# Tuning a nanobody against a death-on-curing toxin

The target is a bacterial toxin of the death-on-curing family, from a type II toxin-antitoxin system. The nanobody was modelled against a mostly helical patch and its adjoining loop. The structures and binding effects here all came from prediction, so treat them as plausible estimates rather than measurements.

Target sequence: MNYLTAEQILFIHYRLIEETGGSHGIRDITLLQSAIARPQAIFANNDLYPDIFTKAAALMHSIIKNHPFVDGNKRTAIIAASILLQRNNYTLTASNKELEQFTLKVASTNTEIGKIAGWFKKHSVNAVAK

Starting nanobody: QVQLVESGGGSVQAGGSLRLSCAASGVTSSIAFMGWFRQAPGKQREFVAAILWRSGETYYADSVKGRFTITRDNAKNTMYLQMDSLKPEDTAVYYCNALGFLSRTSIEAYWGQGTQVTVSS

Predicted complex (target, then binder):
């Protein structure tokens, strides 16, 4: 399992703000570190998020909920989840409109991690090894 | 605070090569990544390449992939951009850029003064 690091997500966020506008800044690095750790959480000696789709869902949800950045948390969350899937051999197939609508739903409601994982599974294909 | 000093710019003919350097000084242990942006006259500043400081993982804009190579020397706190197969559209001022922490709750972007790269046909 290839997890994302704080460096990688800081770079993703920096690029996002530079390219699309908004305010740079982090509210607290520990909020980001907590979100990054969430996909690896263990409960009763079992992985709380046992597959790549639940891990990507946990990452997205935790970045949105923890709100580690001054701006761009929603877009950073979906991009980070997409990259986590990609590094683990899955490519999101959803259109930009579908990604935007889904991200706004997750941000504005208490969407369960299981439902987010189901959405990722429905909208992902396994990348062809070459 | 971090200070960035670029060097290595200049003029070359299309197909030529240049190597840019960016030396970081000051509180360099706080750097998360370093990179290069460029700005041509009348255009917006655009991303070129970046390197994550601890891992060494690299990222490139599509327009430069396969032609440019970013590297680092952690001991010297210096980043390099090897630019091969240069094209007239690569003509720009190239800026060194870094993102670093001032504290747990504060990050800062640092920019060099820029170095001119001119590619003539």
């Amino acid at each position: 399992m290839n997890y994302l690091t704080a460096e990688q997500i800081l770079f993703i966020h920096y690029r996002l703000i530079e390219e699309t506008g908004g305010s740079h800044g982090i509210r607290d690095i520990t909020l980001l570190q907590s979100a990054i750790a969430r996909p690896q959480a263990i409960f009763a000696n079992n992985d709380l998020y046992p597959d790549i789709f639940t891990k990507a869902a946990a990452l997205m949800h935790s970045i949105i909920k923890n709100h580690p950045f001054v701006d761009g948390n929603k877009r950073t969350a979906i991009i980070a989840a997409s990259i986590l899937l990609q590094r683990n051999n899955y490519t999101l197939t959803a259109s930009n409109k579908e990604l935007e609508q889904f991200t706004l739903k997750v941000a504005s409601t208490n969407t369960e991690i299981g439902k987010i994982a189901g959405w990722f599974k429905k909208h992902s294909v396994n990348a062809v090894a070459k | 605070q971090v200070q960035l000093v670029e060097s290595g710019g200049g003029s070359v003919q299309a197909g030529g090569s240049l190597r840019l350097s960016c030396a970081a000084s000051g509180v360099t242990s706080s750097i998360a990544f370093m990179g290069w942006f460029r700005q041509a006259p009348g255009k917006q500043r655009e991303f070129v390449a970046a390197i994550l400081w601890r891992s060494g993982e690299t990222y490139y804009a599509d327009s430069v992939k396969g032609r440019f190579t970013i590297t680092r020397d952690n001991a010297k706190n210096t980043m390099y951009l090897q630019m091969d197969s240069l094209k007239p559209e690569d003509t720009a001022v190239y800026y060194c850029n870094a993102l670093g922490f001032l504290s747990r709750t504060s990050i800062e972007a640092y920019w060099g003064q820029g170095t001119q790269v001119t590619v003539s046909s």

Numbering runs sequentially along each chain, without an antibody scheme. On the target, Phe11 and Tyr14 offered aromatic surface, flanked by Glu7, Gln8, Arg15, Glu18 and Arg87. Beside them lay the stretch from Ile26 to Thr30. Every substitution below was in the nanobody.

## 1. p.Tyr59Glu and p.Leu99Met

Tyr59 in CDR2 rested against target Phe11, and Leu99 in CDR3 against target Tyr14. Replacing both caused a large predicted loss, with no reliable pose. A carboxylate is probably a poor neighbour for Phe11, though the flexible methionine may also have contributed.

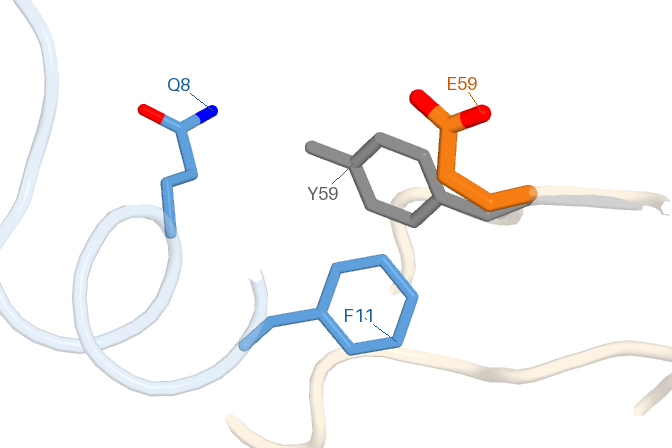
p.Tyr59Glu near Gln8 and Phe11, with the old side chain gray, the new one orange and target residues blue. Only one of the repeated predictions is pictured each time, with dashes for its possible hydrogen bonds; the text counts only contacts that most of the models share.

## 2. p.Leu52Trp and p.Thr105Leu

Leu52 in CDR2 nestled among target Glu7, Gln8 and Phe11, while Thr105 in CDR3 touched target Asp28. The modelled interaction got much weaker, and the nanobody could not be placed confidently. Tryptophan may have been too bulky, or leucine too greasy beside an aspartate.

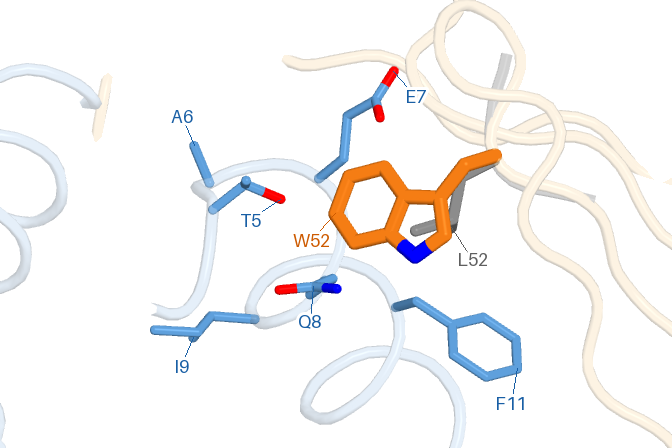
p.Leu52Trp overlaid on the earlier pose, near target Glu7, Gln8 and Phe11.

## 3. p.Arg54Leu and p.Phe101Tyr

Arg54 in CDR2 lay against target Glu7 and made a backbone hydrogen bond to it. Phe101 in CDR3 covered target Leu10 and Ile29. Predicted binding was essentially unchanged, so the starting design stayed. Both new residues kept those contacts, plausibly because a backbone bond needs no particular side chain and tyrosine retains the ring.

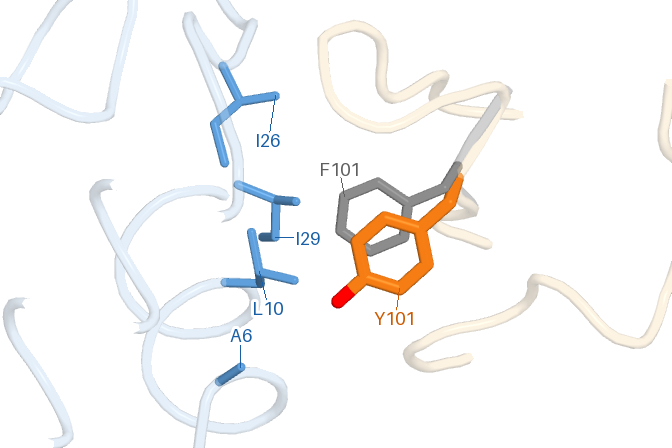
p.Phe101Tyr beside target Leu10 and Ile29.

## 4. p.Leu52Arg and p.Asn97Ser

Leu52 sat by target Glu7, Gln8 and Phe11, and Asn97 in CDR3 touched and hydrogen-bonded to target Tyr14. The result was a large predicted loss, without a dependable pose. Like tryptophan, arginine may have outgrown leucine's space, while serine may have been too short to reach Tyr14.

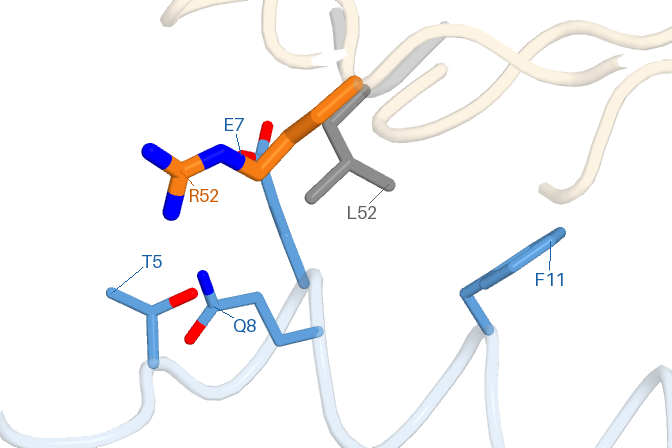
p.Leu52Arg overlaid on the earlier pose, near target Glu7, Gln8 and Phe11.

## 5. p.Ser55Thr and p.Ile107Val

Ser55 in CDR2 only grazed target Glu7, and Ile107 in CDR3 leaned on target Gly25 and Ile26. Predicted binding was sharply reduced, and no convincing complex emerged. Valine may have lacked the reach for Ile26, but the contacts hardly explain so large an effect from such conservative substitutions.

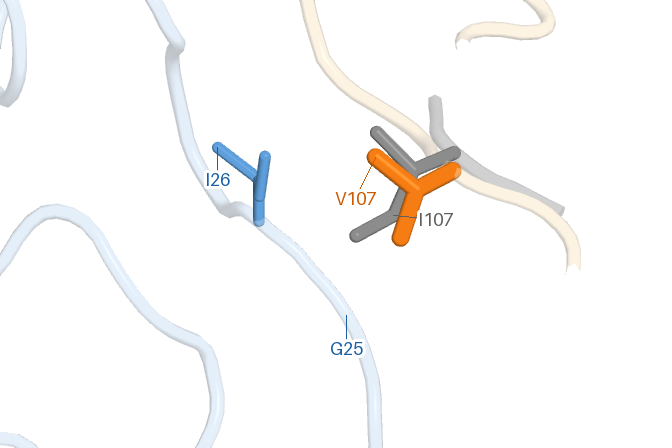
p.Ile107Val beside target Gly25 and Ile26.

## 6. p.Arg54Leu and p.Ser106Asn

Arg54 contacted target Glu7, and Ser106 in CDR3 brushed target Ile26. The modelled interaction got weaker. Leu54 kept the Glu7 contacts, Asn106 remained peripheral, and nanobody Ser55 even gained hydrogen bonds to Glu7, so the contacts do not explain the loss. Variant 3 had tolerated Leu54, which casts suspicion on Asn106 without isolating it.

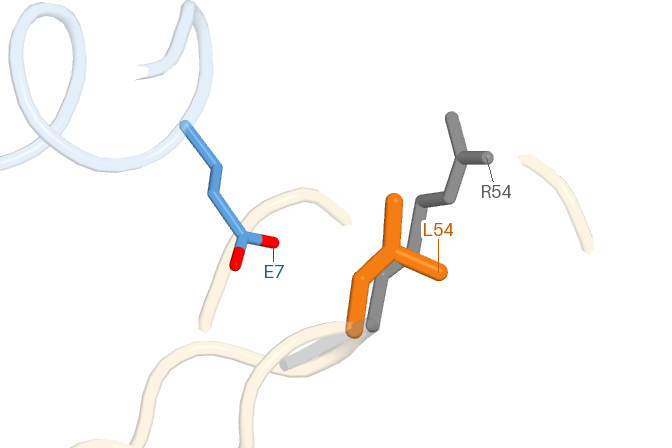
p.Arg54Leu beside target Glu7.

## 7. p.Glu57Gln and p.Ser106Phe

Glu57 in CDR2 hydrogen-bonded to target Gln8 and formed a salt bridge with target Arg87. Ser106 skimmed target Ile26. A large predicted loss followed, leaving the pose uncertain. Glutamine keeps glutamate's shape without its charge, so losing the salt bridge was a likely cause, though Phe106 could have shared the blame.

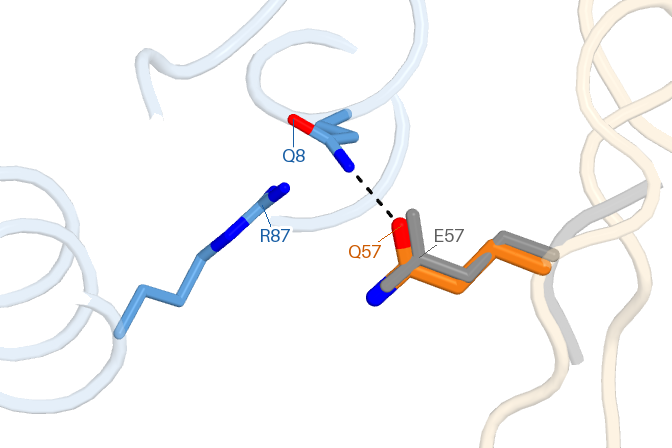
p.Glu57Gln near target Gln8 and Arg87.

## 8. p.Ala32Gly and p.Phe33Gln

In CDR1, Ala32 lightly touched target Glu7 and Leu10, while Phe33 bridged target Phe11 and Tyr14. Predicted binding was greatly reduced, with no trustworthy placement. A polar amide probably could not replace a ring against these aromatics, and glycine may have loosened the loop.

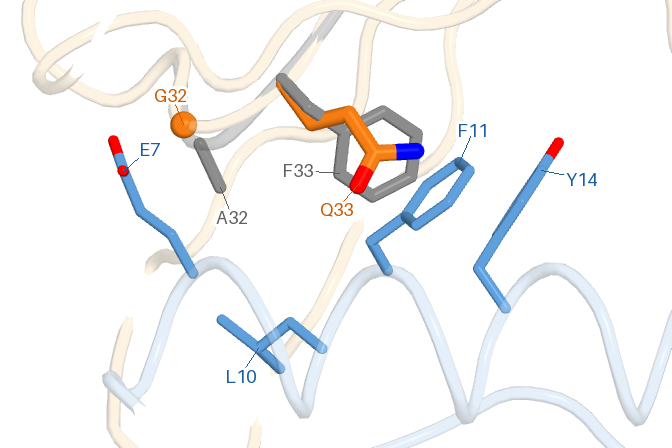
p.Phe33Gln and p.Ala32Gly overlaid on the earlier pose, near target Leu10, Phe11 and Tyr14.

## 9. p.Ser55Val and p.Tyr59Lys

Ser55 was at the edge of target Glu7, and Tyr59 lay against target Phe11. The modelled interaction became far weaker and the pose unreliable. Either charge at 59 had now accompanied a loss, suggesting that Phe11 favors a ring. However, so had both beta-branched replacements at 55.

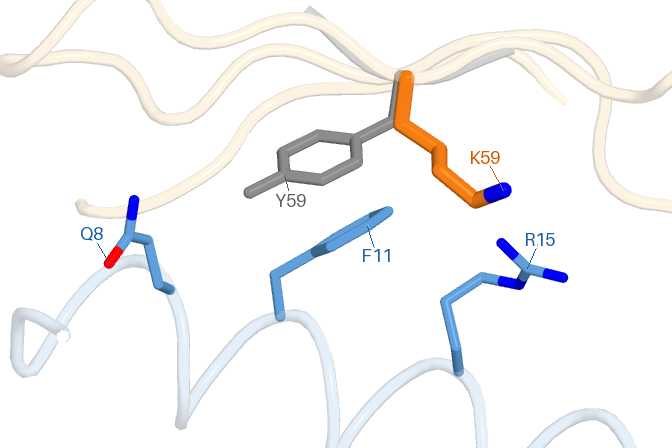
p.Tyr59Lys overlaid on the earlier pose, near target Phe11 and Arg15.

## 10. p.Ser106Arg and p.Ile107Leu

Ser106 hardly reached target Ile26, while Ile107 touched both Gly25 and Ile26. This pair brought a predicted gain and became the best design so far. Arg106 stayed peripheral, and Leu107 kept Ile26 but left Gly25. Leucine's shape may have suited the loop better, though the contacts offer no clear explanation.

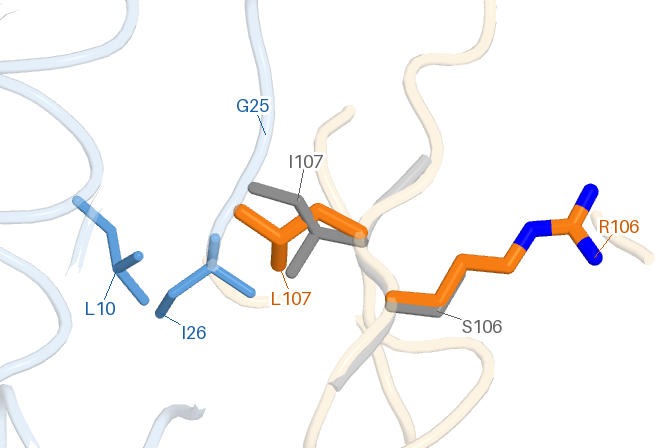
p.Ile107Leu and p.Ser106Arg near target Leu10, Gly25 and Ile26.

## 11. p.Phe101Val and p.Arg106Trp

Phe101 covered target Leu10 and Ile29, and the new Arg106 grazed target Ile26. Predicted binding improved again, and both substitutions were carried forward. Val101 touched only Ile29, Trp106 remained marginal, and nanobody Thr105 lost contact with target Arg27 and Asp28. Contacts do not explain the gain, but a ring at 101 appeared dispensable.

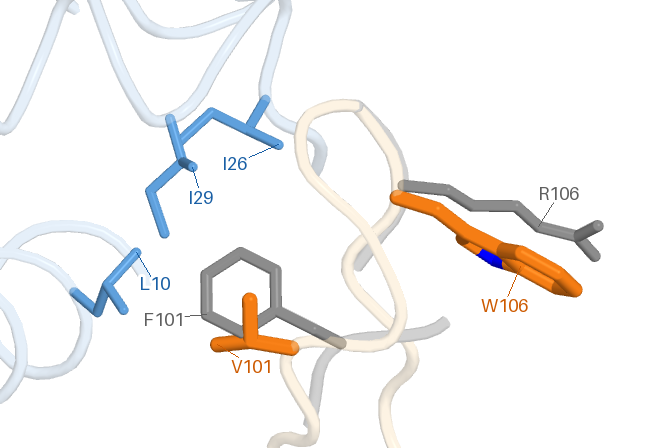
p.Phe101Val and p.Arg106Trp near target Leu10, Ile26 and Ile29.

## 12. p.Glu57Ser and p.Arg104Pro

Glu57 engaged target Gln8 and Arg87. Arg104 in CDR3 lay along target Asp28, Ile29 and Thr30, with a salt bridge to Asp28 and a backbone-to-backbone hydrogen bond to Ile29. Predicted binding was reduced, so variant 11 stayed.

Ser57 made no stable contact, Pro104 kept only the backbone bond, and nanobody Leu107 lost a contact with target Leu10. The missing salt bridges probably mattered, although their shares could not be separated.

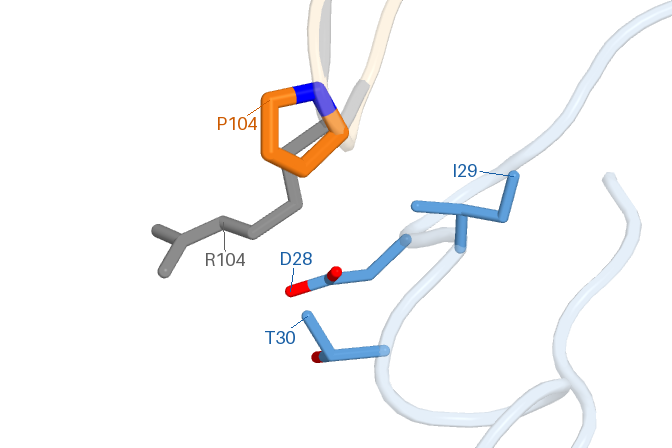
p.Arg104Pro beside target Asp28, Ile29 and Thr30.

## 13. p.Trp53Ser and p.Trp106Arg

Trp53 in CDR2 and Trp106 made only glancing contact with target Glu7 and Ile26, respectively. The modelled interaction got stronger, making this the best design so far.

Both replacements stayed peripheral. Nanobody Val101 lost target Ile29, Leu107 lost target Leu10, and Asn97 kept only its hydrogen bond to target Tyr14. Polar residues may have suited these edge positions better, but the contacts leave the gain unexplained.

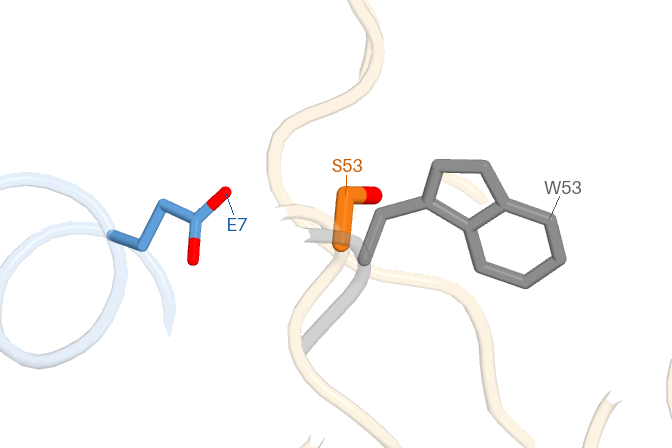
p.Trp53Ser near target Glu7.

## 14. p.Ser53Asn and p.Leu107Tyr

Ser53 skimmed target Glu7, and Leu107 rested on target Ile26. The pair gave a predicted loss, so variant 13 stayed.

Asn53 remained marginal. Tyr107 reached target Leu10, Gly25, Ile26 and Phe69, and hydrogen-bonded to His13 and the Gly25 backbone. Fitting the ring may have strained the loop, or Asn53 may have been responsible. Either way, extra contacts did not ensure a better prediction.

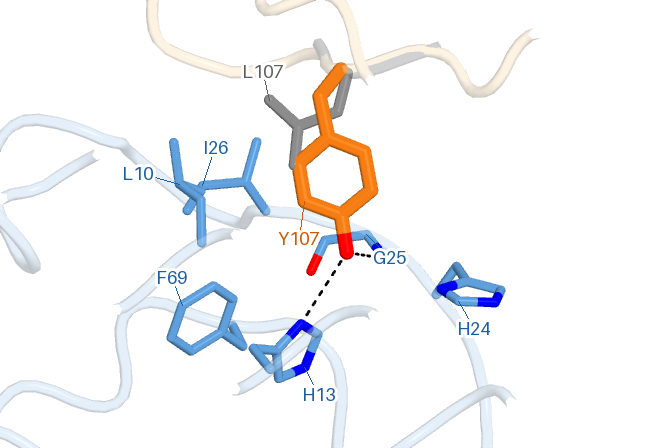
p.Leu107Tyr among target Leu10, His13, Gly25, Ile26 and Phe69.

## 15. p.Ser53Gln and p.Arg104Trp

Ser53 bordered target Glu7, while Arg104 gripped target Asp28 through Thr30. Predicted binding was greatly reduced, and no credible pose remained. Like proline, tryptophan cannot form the Asp28 salt bridge, and its bulk may have added crowding. A contribution from Gln53 could not be excluded.

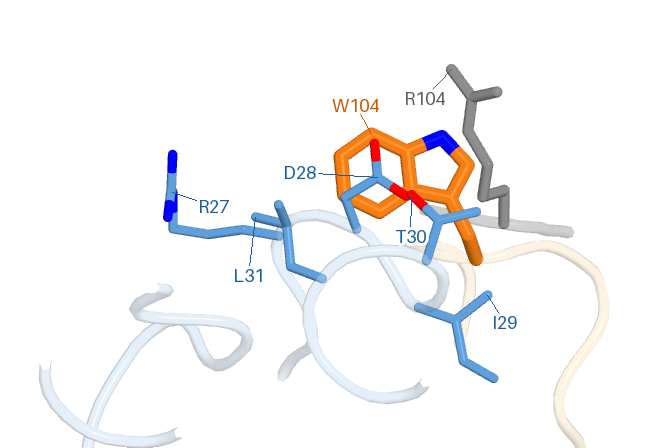
p.Arg104Trp overlaid on the earlier pose, near target Asp28, Ile29 and Thr30.

## The resulting design

Variant 13 was the best overall, with a large predicted gain over the start and a confidently modelled interface. It carried p.Trp53Ser, p.Phe101Val, p.Ser106Arg and p.Ile107Leu.

Final nanobody: QVQLVESGGGSVQAGGSLRLSCAASGVTSSIAFMGWFRQAPGKQREFVAAILSRSGETYYADSVKGRFTITRDNAKNTMYLQMDSLKPEDTAVYYCNALGVLSRTRLEAYWGQGTQVTVSS

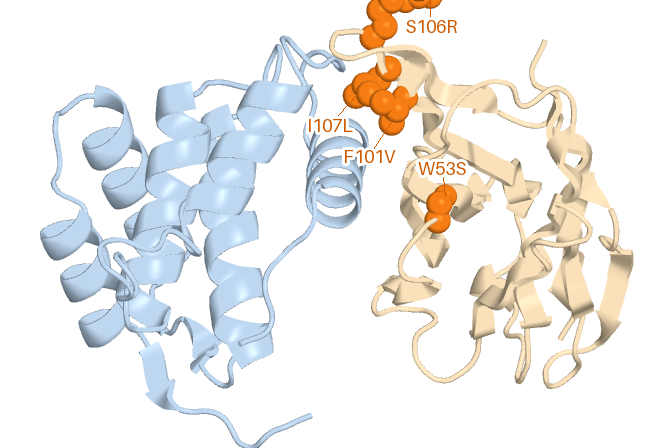
The final complex, with the target pale blue, the nanobody pale orange and side chains differing from the start as orange spheres.

## What this target wants

The predictions favored aromatic and aliphatic cover over target Phe11 and Tyr14. Nanobody Phe33, Phe47, Ala50, Leu52 and Tyr59 surrounded Phe11. Phe33, Phe37, Leu99 and Ala109 met Tyr14, with Asn97 supplying a hydrogen bond.

Around that core, they favored complementary charges: nanobody Glu57 against target Arg87, and Arg104 against target Asp28, supported by its backbone bond to Ile29. The final model also paired framework Arg45 with target Glu18. At 107, medium-sized leucine against target Ile26 fared best, while positions 53, 54, 101 and 106 allowed some variation.

Since substitutions always came in pairs, the warnings are tentative. The predictions argued against polar or charged replacements at 33 and 59, larger residues at 52, shortening Asn97, beta-branching at 55, and removing the charge at 57 or 104.